# Mutating a minibinder against a DUF6879 domain-containing protein from Actinomycetes

Target sequence: MRAEEFSALFDAASHSVFRLETLQTYAVPADDASLTAFRTGTPRPERSVSTSPWLRRVAATTIAGVAWSRVRVVEHPLTEYTRWELLAYVESQAVGEQVHMVARSDVGDLGPDFWLLDAGTPMARAVLMHYTPDGELVNRELVTDVDTVADLAARRDVALTAEAISLNAFLAHLAGRGDA

Starting binder: DDDDFIEEMLKRQFKQLYEQYQEFGEDGDKEDKKGLKKIMKRFYKDNKEWIKEYKKNFKDNNGGGFTEEEIDAFDFFMSQIDDMDDDDDDDDD

This is the structural model for those sequences.
Amino acid sequence: MRAEEFSALFDAASHSVFRLETLQTYAVPADDASLTAFRTGTPRPERSVSTSPWLRRVAATTIAGVAWSRVRVVEHPLTEYTRWELLAYVESQAVGEQVHMVARSDVGDLGPDFWLLDAGTPMARAVLMHYTPDGELVNRELVTDVDTVADLAARRDVALTAEAISLNAFLAHLAGRGDA
Amino acid sequence: DDDDFIEEMLKRQFKQLYEQYQEFGEDGDKEDKKGLKKIMKRFYKDNKEWIKEYKKNFKDNNGGGFTEEEIDAFDFFMSQIDDMDDDDDDDDD
């Protein structure tokens, strides 16, 4: 599916948006400058509703009442990419997205990444995110089949088990350890 | 060190909340302002201990070590929290 069609799905969401992220690195060219700054210890570009169309969308839809959530499956020790991502998640939480972290060892294989939109409503749909093992996006697959959407909602529920912790709890744990 | 990391995160988040107000709140309708209030209230509740420490550091240094933008964003946030009504029943632990 095209990027414009994908973006339009989020503008049409009226109830909820959920993302499952399972890979330990993603190859996203738009992030290259920020990731390079992180790697070299220089200040990363600031990301806000004024500079990021994505954050602007999350903010506007959250203000309108859409519930945004994400589960990030991580492996330990954290990859460099995941460590870089933590600040992006902090920025996303400031605009209303609820971020939870869960260890791979606690949930096992949850299948491929997906977005789930307006689950539990007649407008429910999903997007399967197909990646190479190195985190390059191959394609996005729109899913409207009721049984497949229900299976993805069940995977979301597994991802949000008692072992998933909030981003804030995760960051507090990392700060207390100094080396995690 | 680790306290510096949390302080830098809070600076970014206060700036983001202020930008959201400027973008959506100043000319927004009643529902937009209500949605922004809910976001700020949740942020305050989730980060209360960290914000308390941030406020203390801000006061102890008379704003020293903060940029003008950081000062404005924090003052804005605290003005919104101080003006919030206690009639909201959500997220009251």
């Amino acid at each position: 599916m095209r990027a414009e069609e994908f973006s339009a799905l989020f503008d049409a969401a009226s109830h909820s948006v959920f993302r499952l992220e399972t890979l330990q690195t993603y190859a996203v060219p738009a992030d290259d400058a920020s990731l390079t700054a992180f790697r070299t210890g220089t200040p990363r570009p600031e990301r806000s509703v004024s500079t990021s169309p994505w954050l602007r969308r999350v903010a506007a839809t959250t203000i309108a009442g859409v519930a945004w959530s994400r589960v990030r499956v991580v492996e330990h020790p954290l990859t460099e990419y995941t460590r870089w991502e933590l600040l992006a998640y902090v920025e996303s939480q400031a605009v209303g997205e609820q971020v939870h972290m869960v260890a791979r060892s606690d949930v096992g294989d949850l299948g491929p990444d997906f977005w789930l939109l307006d689950a539990g409503t007649p407008m429910a749909r999903a997007v399967l995110m197909h990646y190479t093992p190195d985190g390059e996006l191959v394609n996005r697959e729109l899913v409207t089949d009721v049984d497949t959407v229900a299976d993805l909602a069940a995977r979301r529920d597994v991802a949000l088990t008692a072992e998933a912790i909030s981003l804030n709890a995760f960051l507090a744990h990392l700060a207390g350890r100094g080396d995690a | 060190d680790d306290d510096d990391f949390i302080e830098e995160m809070l600076k970014r988040q206060f700036k983001q909340l202020y930008e959201q107000y400027q973008e959506f709140g100043e000319d927004g309708d009643k529902e937009d302002k209500k949605g922004l209030k809910k976001i700020m209230k949740r942020f305050y509740k989730d980060n209360k201990e960290w914000i308390k420490e941030y406020k203390k550091n801000f006061k102890d240094n008379n704003g020293g070590g903060f940029t003008e933008e950081e000062i404005d964003a924090f003052d804005f946030f605290m003005s919104q929290i101080d003006d919030m009504d206690d009639d909201d029943d959500d997220d009251d632990d």

All structures and binding effects here were computed rather than measured, and could be mistaken.

## Round 1: D to P at position 2, D to L at position 75

Binder D2, in helix 1, rested on target A175, while D75, in helix 3, had no steady target contact. Within the binder, the two changes decreased predicted affinity. No reliable pose emerged, so neither mutation could be singled out, and the starting design remained the baseline.

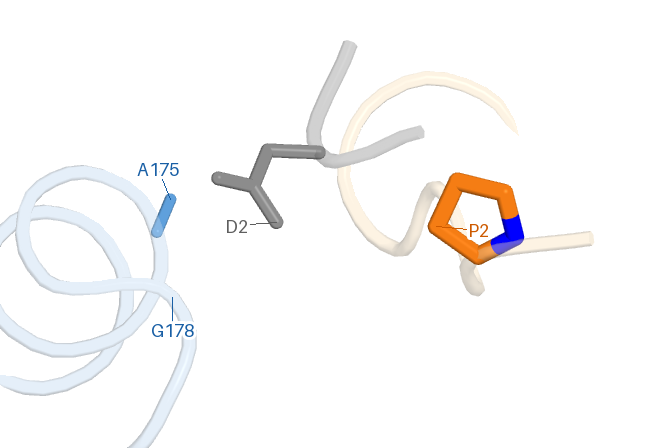
D to P at position 2 overlaid on the baseline pose, with the old side chain gray, the new one orange and target A175 and G178 blue. Only one of the repeated predictions is pictured each time, with dashes for its possible hydrogen bonds; the text goes by what most predictions agree on, which may be fewer bonds.

## Round 2: E to N at position 19, L to K at position 36

Binder E19, in helix 1, hydrogen-bonded to target S48, and L36, in helix 2, packed against target I63. With these mutations, the modelled complex seemed more loosely bound, and both were dropped. The pose was uncertain. A shortened hydrogen-bonding side chain or a charge beside nonpolar I63 could each have hurt.

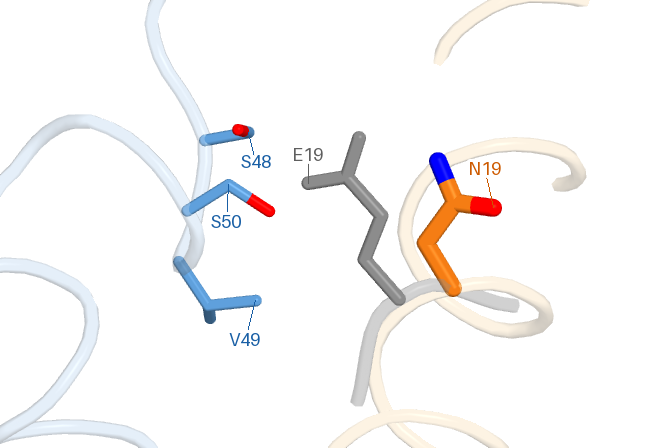
E to N at position 19, near target S48, V49 and S50.

## Round 3: E to Y at position 23

Binder E23, in helix 1, formed a salt bridge with target R56. As I read the prediction, tyrosine was a gain for binding, and it entered the baseline. Y23 packed against target V49, S50 and R56, while binder R12 gained a salt bridge to target E46. A broad ring covering this patch was probably worth more than the original charge pair.

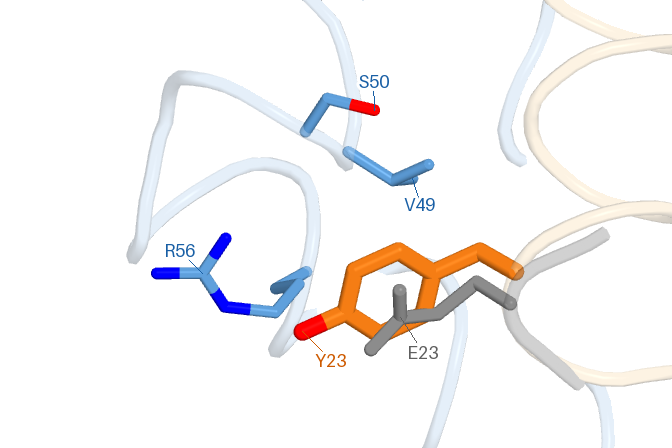
E to Y at position 23, with target V49, S50 and R56.

## Round 4: D to P at position 2

Binder D2 lay against target A175. When the binder took on proline alone, its predicted engagement was preserved, and the baseline stood. P2 touched target A175 and G176. Proline is often tolerated where a helix begins. In hindsight, this cast suspicion on leucine at position 75 in round 1, though the baselines differed.

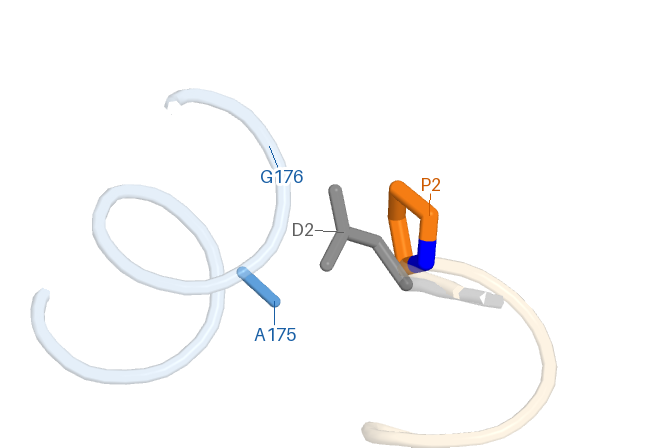
D to P at position 2 near target A175 and G176, with the old binder overlaid on the new pose.

## Round 5: Q to F at position 13, Y to D at position 23

In helix 1, binder Q13 hydrogen-bonded to the backbone of target V90 and touched V90 and A94. Y23 covered target V49, S50 and R56. The paired changes sharply decreased predicted affinity and were discarded. No dependable pose was found. Phenylalanine cannot make glutamine's hydrogen bond and aspartate lacks tyrosine's ring, so either loss might have mattered.

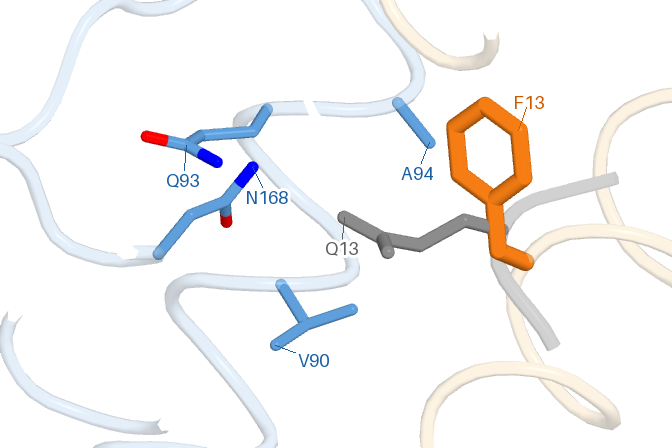
Q to F at position 13, near target V90, Q93, A94 and N168.

## Round 6: L to V at position 36, R to Q at position 42

In helix 2, binder L36 touched target I63, and R42 packed against and hydrogen-bonded to target Q98. With both mutations, the computed complex seemed looser, so the baseline held. V36 still reached I63, but Q42 had no steady partner. Binder I39 lost I63, while Q16 gained target V95. Either shorter side chain may have weakened this helix's hold.

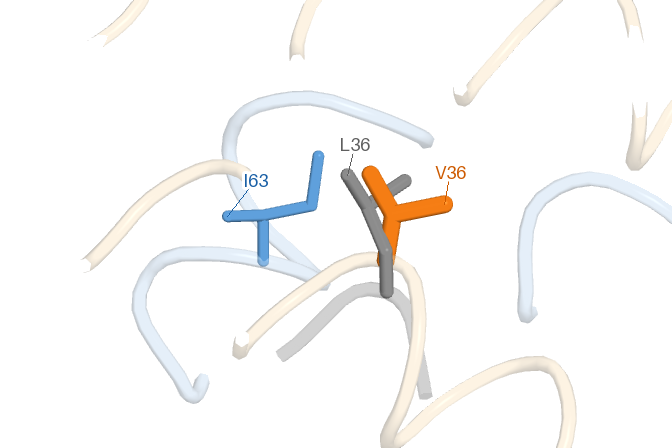
L to V at position 36, beside target I63.

## Round 7: Q to R at position 16, E to P at position 19

Binder Q16, in helix 1, hydrogen-bonded to the backbone of target R47 and touched target S48, E91 and A94. E19 hydrogen-bonded to S48. I read the pair as a large predicted loss for binding, and neither was kept. The model gave no trustworthy pose. Proline may have disrupted the helix, or arginine may have crowded glutamine's site.

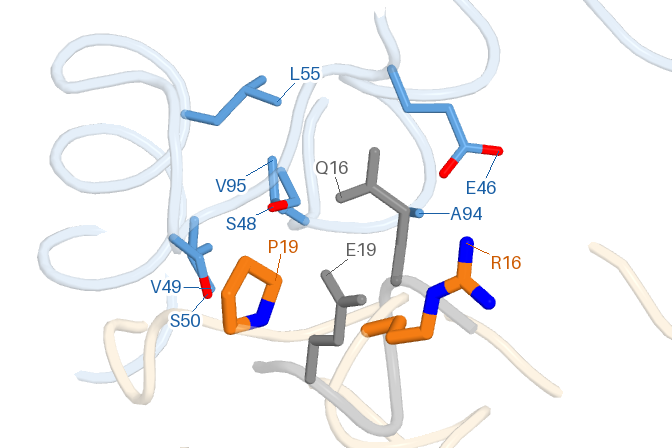
Q to R at position 16 and E to P at position 19 overlaid on the baseline pose, near target E46, S48, V49, S50, L55, A94 and V95.

## Round 8: N to D at position 47

Binder N47, in helix 2, hydrogen-bonded to target N168. Once the binder took on aspartate, its predicted engagement was impaired, and asparagine stayed. D47 kept the bond, and binder Q20 gained one to the backbone of target A94. However, binder R12 lost its salt bridge to target E46, and I39 lost target I63. The added charge may have shifted the fit.

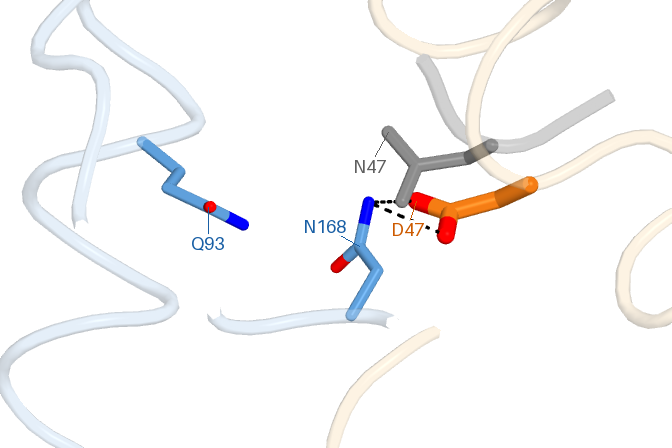
N to D at position 47, near target Q93 and N168.

## Round 9: F to L at position 5, L to F at position 36

Binder F5, in helix 1, packed against target L87 and L171, and L36 against target I63. Together the changes decreased predicted affinity and were set aside. L5 only grazed target A175, and F36 hardly reached I63. Binder Q20 and Y23 gained hydrogen bonds, but R12 lost its salt bridge to target E46. Poorer nonpolar packing at either site was a plausible cause.

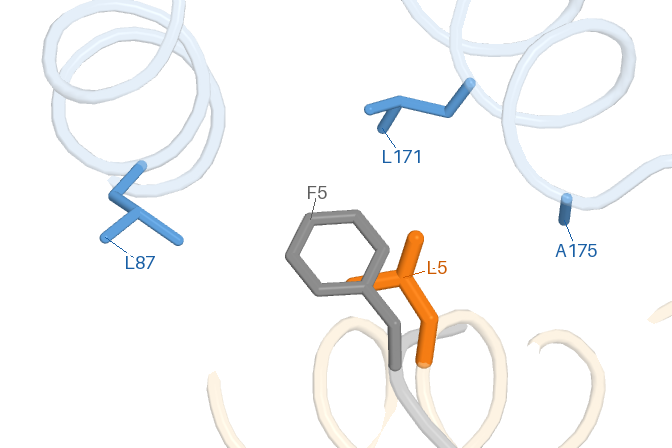
F to L at position 5, near target L87, L171 and A175.

## Round 10: G to T at position 35

Binder G35, in helix 2, just brushed target I63. With threonine, the modelled complex seemed less tightly bound, so glycine remained. T35 packed against I63, but binder I39 no longer did. The branched side chain may have displaced existing packing or suited the helix poorly.

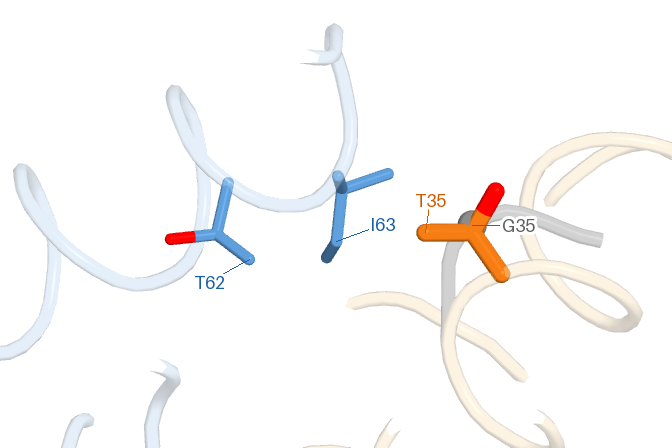
G to T at position 35, near target T62 and I63.

## Round 11: F to Y at position 24

Binder F24, in helix 1, nestled among target V49, R56, A59, A60 and I63. To my eye, tyrosine was a large predicted loss for binding, and it was rejected. Y24 retained most of that packing and hydrogen-bonded to the R56 backbone. Binder E19 gained packing against target S48, while I39 lost I63. Burying a hydroxyl in this mostly nonpolar pocket probably cost more than the new bond returned.

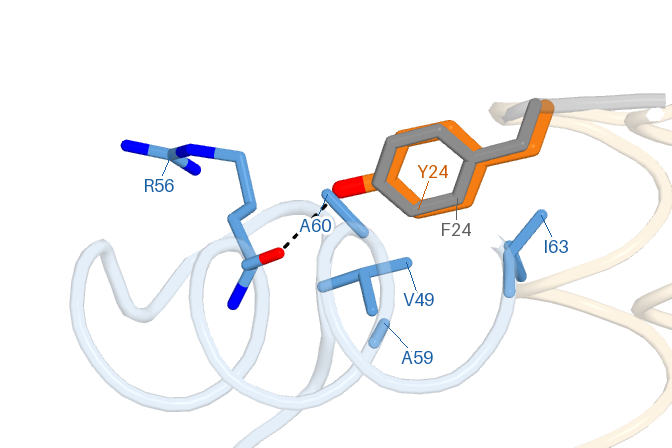
F to Y at position 24, among target V49, R56, A59, A60 and I63.

## Round 12: M to V at position 9, Q to A at position 20

In helix 1, binder M9 touched target V90, N168 and L171, and Q20 touched target A59 and V95. When the binder took on both mutations, its predicted engagement was greatly enhanced, making this the new baseline. V9 kept V90 and L171, while A20 lightly touched target V49 and V95.

Binder F5 gained target A175, and R12 gained V90 and a hydrogen bond to the backbone of target R47. Smaller side chains may have let the helix settle closer, but neither mutation was tested alone.

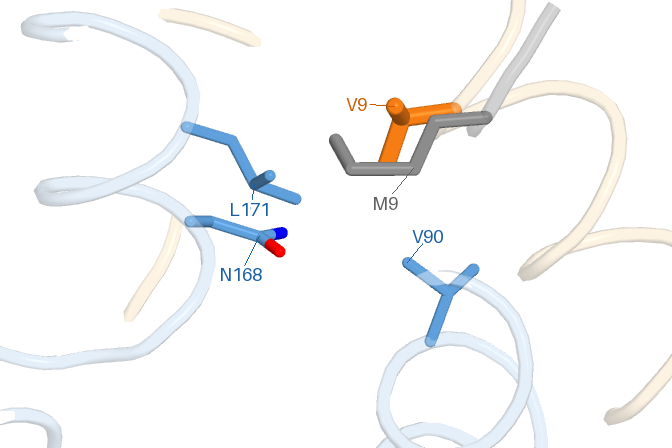
M to V at position 9, near target V90, N168 and L171.

## Round 13: F to L at position 43

Binder F43, in helix 2, had no lasting target contact. The change to leucine did not appreciably alter predicted affinity and was not adopted. L43 also lacked a steady partner, which probably explained the tolerance. Binder I39 lost target I63, so that contact alone seemed dispensable.

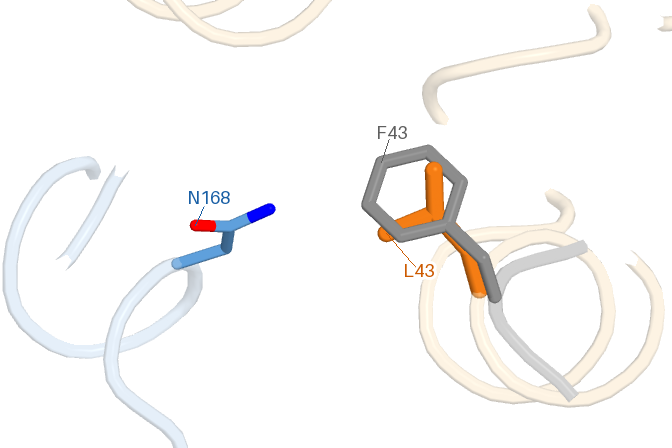
F to L at position 43, with target N168.

## Round 14: D to R at position 2, F to L at position 5

Binder D2 touched target A175, and F5 touched target L171, A175 and A180. With these mutations, the computed complex seemed about as tightly bound, leaving the baseline unchanged. R2 reached target A172 and A175, L5 kept L171 and A175, and binder R12 lost its bond to target R47. This end of the helix appeared forgiving, though opposing effects could have cancelled.

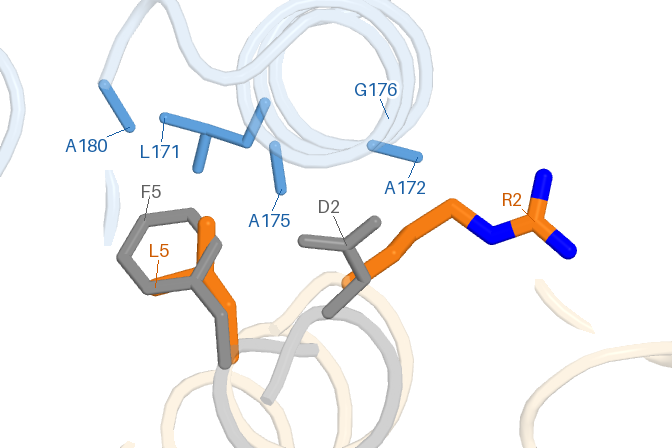
D to R at position 2 and F to L at position 5, near target L171, A172, A175, G176 and A180.

## Round 15: F to L at position 43, N to L at position 47

Binder F43 had no steady target partner, and N47 hydrogen-bonded to target N168. In my reading, the pair was a large predicted loss for binding, and it went no further. L47 packed against N168 without the bond, and L43 grazed it. Binder R12 traded target E46 and R47 for R44 and L87, and I6 replaced F5 on target A175. Since L43 alone had been neutral, losing asparagine was the likelier cause.

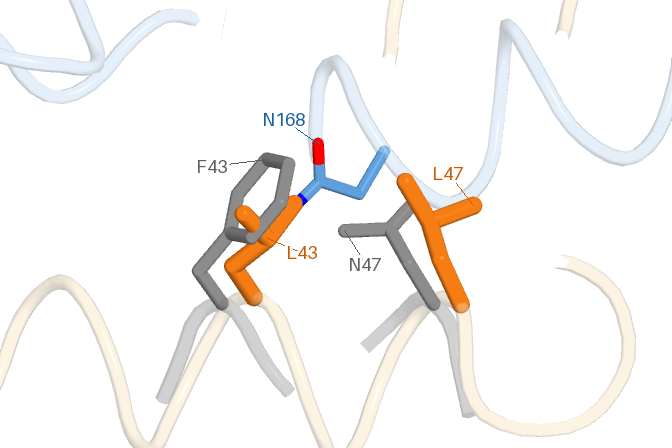
F to L at position 43 and N to L at position 47 near target N168, with the old binder overlaid on the new pose.

## Round 16: L to A at position 36

Binder L36 packed against target I63. When the binder took on alanine, its predicted engagement was severely impaired, so leucine stayed. A36 scarcely reached I63. Binder R12 lost its bond to target R47 and sat near the like-charged target R44. Alanine was probably too short to support this nonpolar contact.

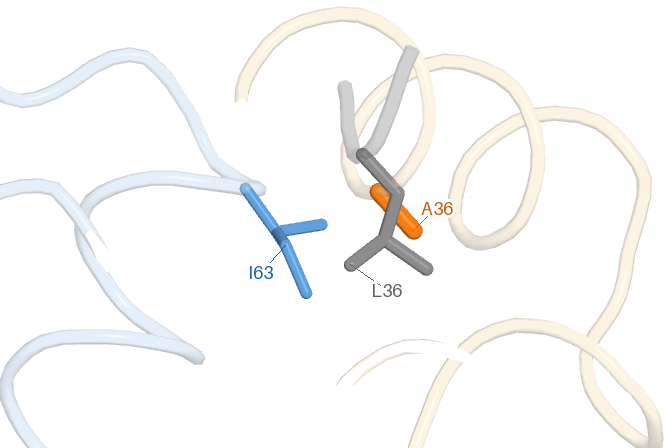
L to A at position 36, beside target I63.

## The final design and the target's preferences

The best design was the round 12 baseline, carrying E to Y at position 23, M to V at position 9 and Q to A at position 20. It had a confidently modelled interface and far better predicted binding than the start.

Final binder: DDDDFIEEVLKRQFKQLYEAYQYFGEDGDKEDKKGLKKIMKRFYKDNKEWIKEYKKNFKDNNGGGFTEEEIDAFDFFMSQIDDMDDDDDDDDD

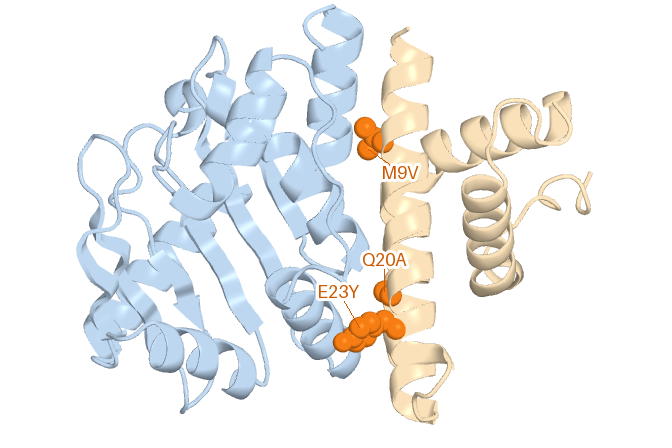
The whole final complex, with the target pale blue, the binder pale orange and the mutated side chains as orange spheres.

The predictions favored nonpolar packing around target A59, A60 and I63, supplied by binder F24 and L36, with tyrosine at position 23 covering target V49, S50 and R56. They favored small side chains at binder positions 9 and 20, as a pair, facing target V90, L171 and V95. Binder positions 2, 5 and 43 looked more flexible.

Among polar contacts, they favored neutral asparagine at position 47 against target N168. The best model also paired binder R12 with target E46 and E91, and Q13 and Q16 with the backbone of target V90 and R47, though none was mutated alone.

The predictions argued against a hydroxyl on the ring at position 24, threonine at 35, alanine at 36, and aspartate or probably leucine at 47. Other replacements at position 36, and proline at 19, fared poorly too, but were tested only in pairs.